Substitutions in a minibinder against a Campylobacterales nucleotidyltransferase domain-containing protein

The starting design is a 70-residue minibinder that lays its first and third helices against a largely helical face of its target, a nucleotidyltransferase domain-containing protein from Campylobacterales. All structures and binding effects described here are computed, and none has been measured.

Target sequence: MNVVDRLQKNLITTDSVLFGYLFGSYAKGLQTERSDIDIALYLNDTDLDTQLQITYELSKLLGKEIDLLVLNRAKNLYLLDEVFQEGIIIKESPKRFDFELIKQHQILDYKAFKKRLYVA

Starting design: MSKREELEAAFNEALKVIRKIVREGPTPNLVKRINELMDKVFELAEEIGDSKIMAKAIYLRAAVDILLAQ

The predicted pose of the binder on its target:
Amino acid sequence: MNVVDRLQKNLITTDSVLFGYLFGSYAKGLQTERSDIDIALYLNDTDLDTQLQITYELSKLLGKEIDLLVLNRAKNLYLLDEVFQEGIIIKESPKRFDFELIKQHQILDYKAFKKRLYVA
Amino acid sequence: MSKREELEAAFNEALKVIRKIVREGPTPNLVKRINELMDKVFELAEEIGDSKIMAKAIYLRAAVDILLAQ
């Protein structure tokens, strides 16, 4: 069972995770043996213990180091743009659409703003 | 499939097309597709009559307008 299938199966029953994406080298098929697994998750509780427990459980499941991006407070629009363009959805939720719509709008607005600065 | 389910599918398809336009640029086929999806979204939103759904459709249209103006 590949990494995506394992994540999808595990996250079905992980109630602390509302939705998430696999991104980075594993999503692009460019991973090496040394690559960390980049995972972006929206949590119902962002307490530090919850984040650490999820990271540990996924690392144990996959036998690899996990680099967790917590979407609840993600502000880096460049990084979010990367997640949306190359990411694979590993848990779905109606809330995922709402999240992506808001962030896509912010990303597109930011890109349009930067374009105006170059022209001005 | 319920109207709400059809609309949810149309919303998600619109995001997929937005991702493609961001990656590949707006081709005539992609522009036609996103505009067709937006027409479907507004038609379904009107039939459902939920103000929160309509506000979401309007916000999606705004994102599409920004994207296509680039």

Every target residue named below is numbered 84 or higher, so lower numbers belong to the binder. On helix 1, Phe11 and Leu15 rest against target Phe97, Asn12 hydrogen-bonds to Arg96, and Arg19 forms a salt bridge with Glu100. On helix 3, Lys56 pairs with target Asp98, while Tyr59, Leu60, Ala63, Ile66 and Leu67 cover a mostly nonpolar strip running from Leu101 past His105 to Leu108. Each step modifies the running best, which is initially this design.

In step 1, E8Y is predicted to be helpful. Glu8, on helix 1, only grazes target Pro94, and the tyrosine similarly grazes Phe97. An aromatic ring may suit these nonpolar neighbours better than a carboxylate, although such light contacts explain little. The substitution is carried forward.

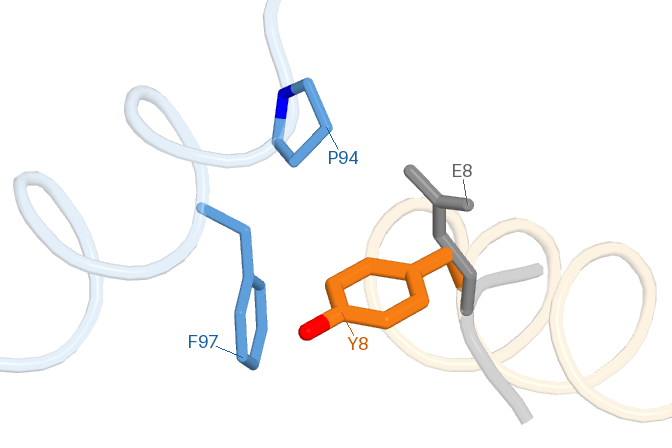
E8Y near target Pro94 and Phe97, with the old side chain in gray, the new one in orange and target residues in blue. These views use one predicted model apiece and draw its polar contacts as dashes; the description keeps to bonds found in a majority of the models.

With F11V/R19K in step 2, computed binding goes down sharply. In the running best, Phe11 lies against target Phe97, and Arg19 reaches both Glu100 and the backbone of Phe84. The variant cannot be placed reliably on the target. Lysine keeps the charge but may be unable to span both partners as a guanidinium group does, though the valine could also be responsible.

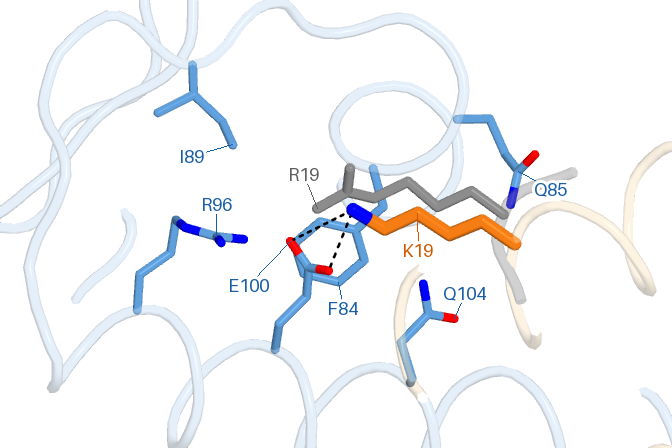
R19K among target Phe84, Gln85, Arg96 and Glu100.

Step 3, L60K, is inferior by the score. Leu60 on helix 3 sits against target Leu101, and with lysine there the binding arrangement becomes uncertain. The likely cost is that of bringing a charge into a hydrophobic contact.

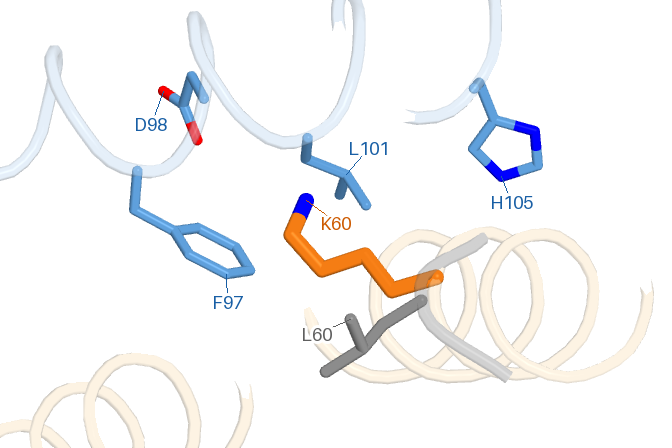
L60K overlaid on the earlier design's pose, near target Phe97, Asp98, Leu101 and His105.

Step 4 introduces N12R, which is predicted to be very harmful. Asn12 hydrogen-bonds to target Arg96, and no dependable complex emerges after its replacement. A long, positive side chain would plausibly crowd and repel the arginine that the small, neutral amide engages.

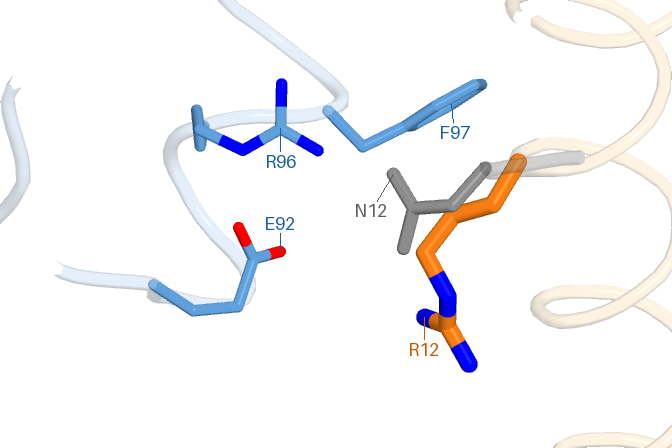
N12R beside target Glu92, Arg96 and Phe97.

F11E, in step 5, sends computed binding far down. The original ring contacts target Phe97, whereas the glutamate variant has no well-defined placement. A carboxylate beside that aromatic surface would probably shed water without gaining a partner, but this step cannot separate adding the charge from removing the ring.

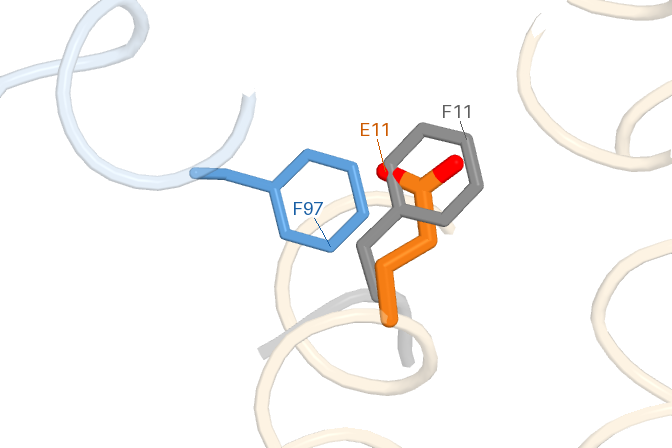
F11E next to target Phe97.

The L15K/A63T pair in step 6 is markedly inferior by the score. Leu15 normally lies against target Phe97 and Glu100, and Ala63 against His105, but the variant's contacts cannot be trusted. Lysine might disrupt the nonpolar packing of helix 1 despite the nearby glutamate, and β-branched threonine is less suited to a helix than alanine.

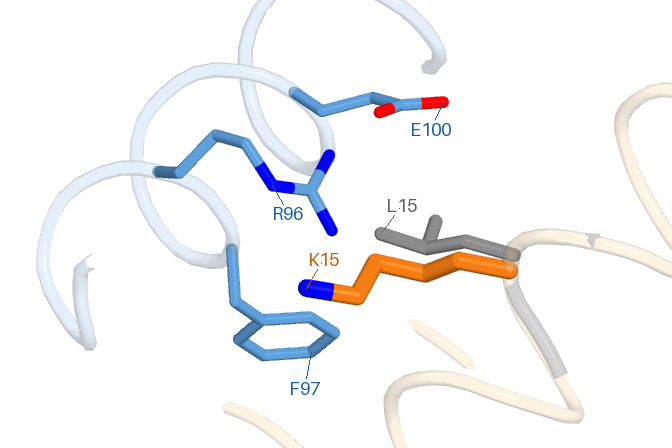
L15K overlaid on the earlier design's pose, near target Arg96, Phe97 and Glu100.

In step 7, R19E is predicted to be strongly harmful. Arg19 forms a salt bridge with target Glu100 and a hydrogen bond to the Phe84 backbone, although it also lies near the like charge of Arg96. The charge-reversed variant finds no convincing fit, suggesting that complementing Glu100 and that backbone matters more than relieving repulsion from Arg96.

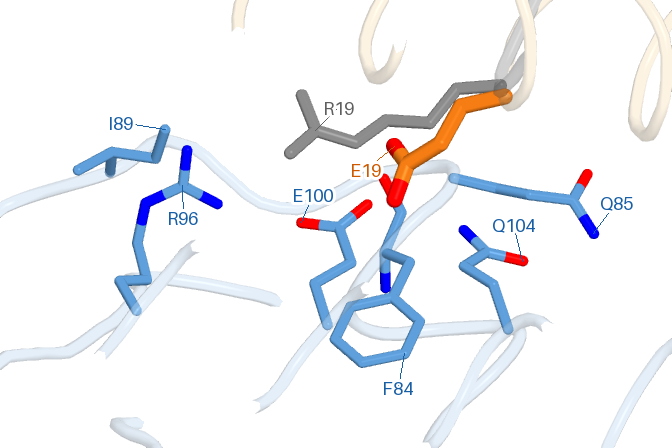
R19E overlaid on the earlier design's pose, near target Phe84, Gln85, Arg96 and Glu100.

Step 8 combines N12E/L15R, and computed binding goes down steeply. The pair replaces both the amide that bonds to target Arg96 and the leucine that covers Phe97, leaving the complex unresolved. The new charges look complementary to Arg96 and Glu100, but mere proximity apparently does not make up for the original fit.

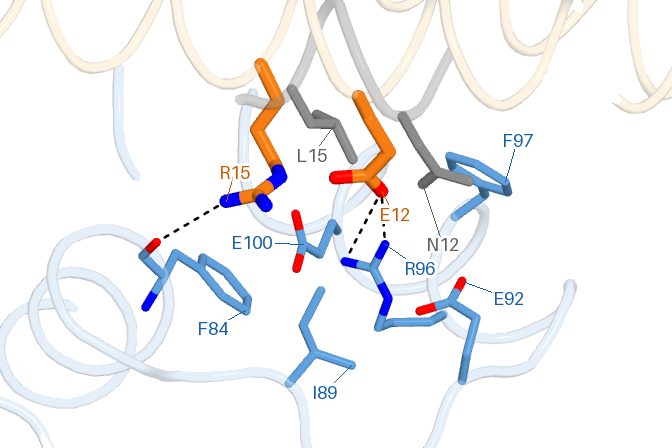
N12E/L15R with target Glu92, Arg96, Phe97 and Glu100.

I18T/Y59A, in step 9, is far inferior by the score, so the running best still carries only E8Y. Ile18 on helix 1 just brushes target Gln104, whereas Tyr59 spreads across Leu101, Ile102 and His105. The variant has no reliable bound model. Losing the broad ring contact is the more evident explanation, though a polar residue at 18 could also disturb the binder's own packing.

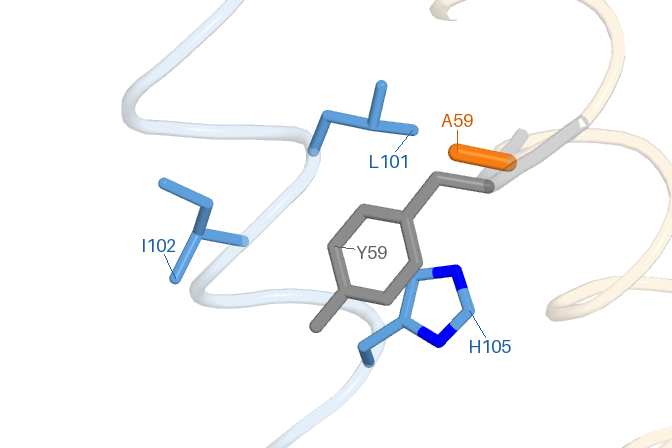
Y59A facing target Leu101, Ile102 and His105.

With A63L/I66K in step 10, computed binding goes up greatly, and the variant becomes the running best. Ala63 touches only target His105, while leucine reaches Leu101, Gln104, His105 and Leu108, apparently filling spare room. Lys66 keeps the isoleucine's contact with Leu108 and adds a hydrogen bond to His105 and a salt bridge with Asp109. Its hydrocarbon stem and charged tip seem suited to the edge of the strip, although the two contributions are not separated. Elsewhere, Tyr8 settles against target Pro94, the contacts around Gln85 rearrange, and binder Gln70 loses its hydrogen bond to the Leu108 backbone.

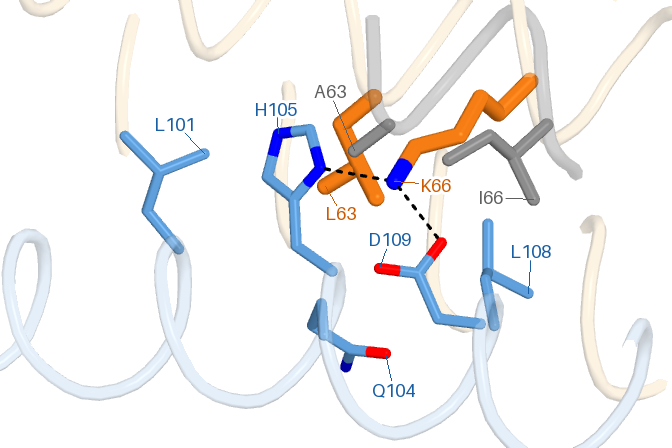
A63L/I66K along target Leu101, Gln104, His105, Leu108 and Asp109.

Step 11, F11G/L67A, is superior by the score, and both substitutions are kept. The smaller residues retain only marginal contact with target Phe97 and Leu108, respectively. However, Asn12 now meets Phe97, Val22 meets Leu108, and Arg19 leans on Gln85. Removing bulk may let the helices seat differently, even though glycine usually destabilizes a helix. The ring at 11 is thus dispensable in this background, which points to charge as the problem with F11E.

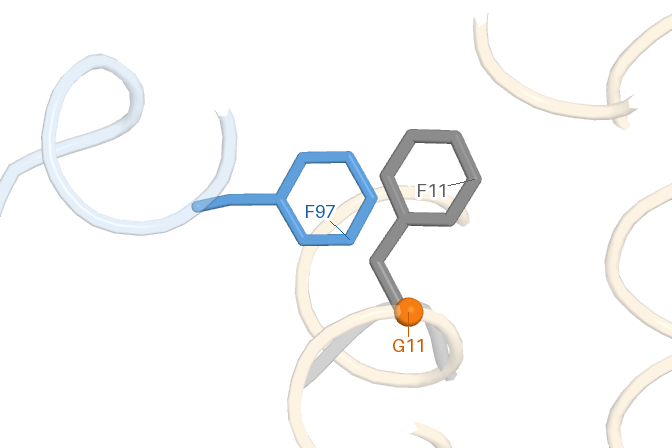
F11G next to target Phe97.

In step 12, G11K/L15I is predicted to be very harmful. Lys11 restores contact with target Phe97, and Ile15 keeps the leucine's partners. Asn12, however, loses its contact with Phe97 and a hydrogen bond to Glu92, which bonds to Tyr8 instead. A charge beside Phe97 may again be unfavourable, or the branching of isoleucine may shift helix 1.

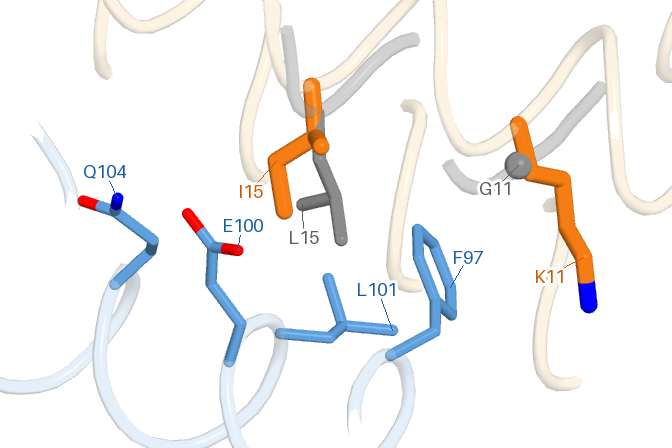
G11K/L15I near target Phe97, Glu100, Leu101 and Gln104.

For L15M/L60K in step 13, computed binding goes down by a wide margin. Both leucines touch target Phe97 in the running best, with Leu60 also against Leu101, and the variant's position on the target is uncertain. The result agrees with that of L60K alone, leaving the effect of methionine unknown.

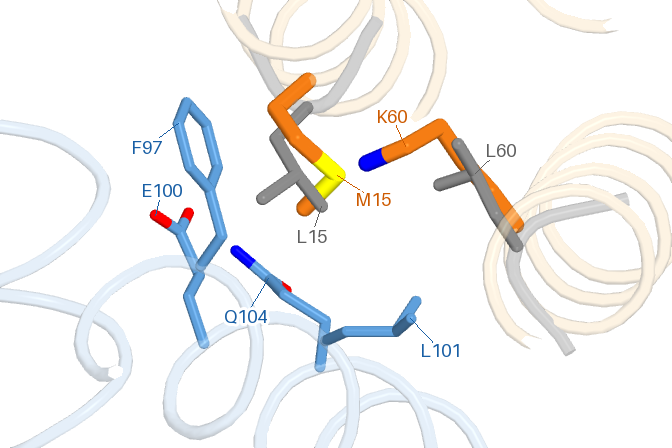
L15M/L60K near target Phe97, Glu100, Leu101 and Gln104.

Y59F, in step 14, is predicted to be harmless but brings no clear gain, so tyrosine stays. Phenylalanine covers the same target Leu101, Ile102 and His105, and the hydrogen bond to His105 survives because it involves the binder's backbone. The ring appears to matter more than the hydroxyl.

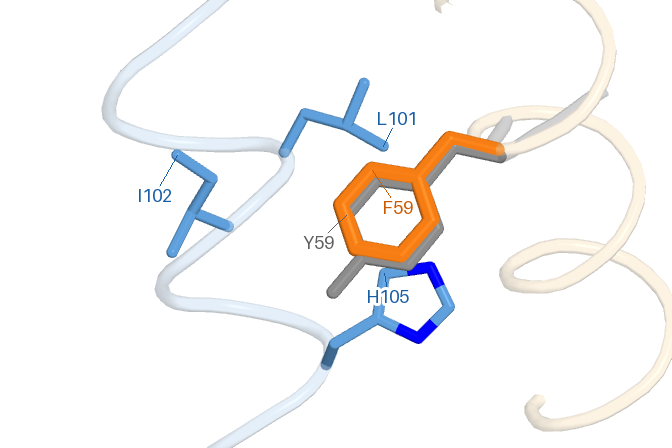
Y59F facing target Leu101, Ile102 and His105.

Step 15, L60F/A67S, is inferior by the score. Phe60 contacts target Phe97 and Leu101 as leucine does, and Ser67, like alanine, hardly reaches Leu108. These local contacts do not explain the decline. Asn12 again loses Glu92 and Phe97, so the larger ring may be displacing helix 1.

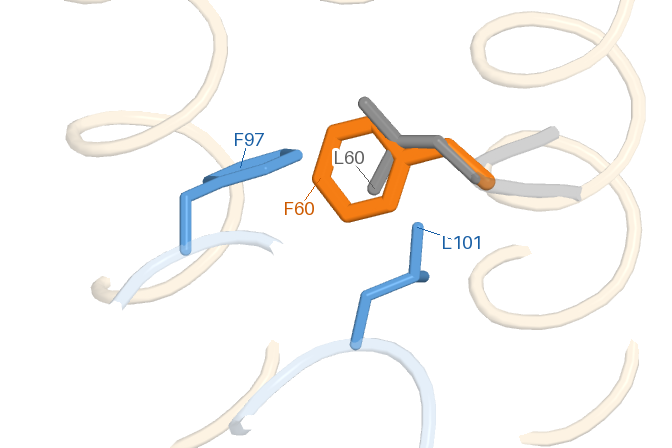
L60F against target Phe97 and Leu101.

With A62F/L63F in step 16, computed binding goes down. On helix 3, Phe62 makes fuller contact with target His105 than alanine does, and Phe63 retains the leucine's partners. Some contacts form elsewhere, but Asn12 loses its hydrogen bonds to Glu92 and Arg96, and the Arg19 backbone loses its bond to Gln85. Extra bulk on helix 3 may come at the expense of polar contacts on helix 1.

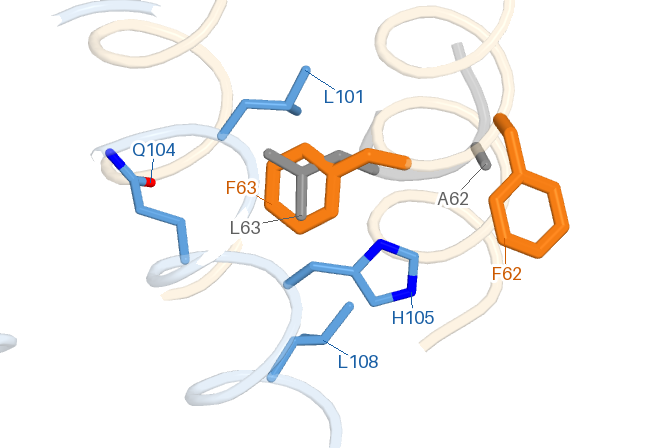
A62F/L63F along target Leu101, Gln104, His105 and Leu108.

R19P/K56R, in step 17, is predicted to be harmful. Arg56 preserves the salt bridge with target Asp98, whereas Pro19 touches only Gln85 and gives up the arginine's links to Glu100 and Phe84. Tyr8 and Asn12 also lose contacts, while Leu15 and Lys16 gain some. Proline, which also tends to distort helices, is the likelier cause.

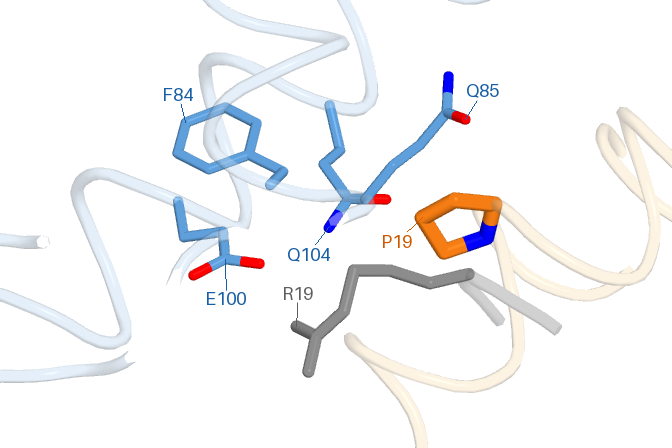
R19P among target Phe84, Gln85, Glu100 and Gln104.

The best design overall is that of step 11, which carries E8Y/F11G/A63L/I66K/L67A. Its predicted binding is far better than that of the start, and its interface is modelled with confidence.

Final design: MSKREELYAAGNEALKVIRKIVREGPTPNLVKRINELMDKVFELAEEIGDSKIMAKAIYLRALVDKALAQ

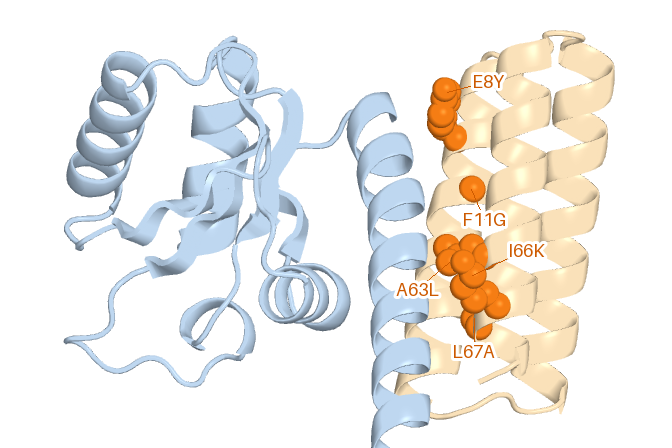
The final complex, with the target in pale blue, the binder in pale orange and side chains that differ from the start as orange spheres.

On helix 3, the predictions favour an aromatic ring at 59 and leucines at 60 and 63 over the target strip from Phe97 to Leu108, flanked by positive residues at 56 and 66 that pair with Asp98 and Asp109. On helix 1, they favour tyrosine at 8 near Pro94, asparagine at 12 for Glu92 and Arg96, leucine at 15 against Phe97, and arginine at 19 for Glu100 and the Phe84 backbone. Small residues at 11 and 67 are favoured together. The predictions argue against charge at 11, 12, 15 or 60, an acid or proline at 19, and added aromatic bulk at 60, 62 and 63, although several of these preferences rest only on paired substitutions.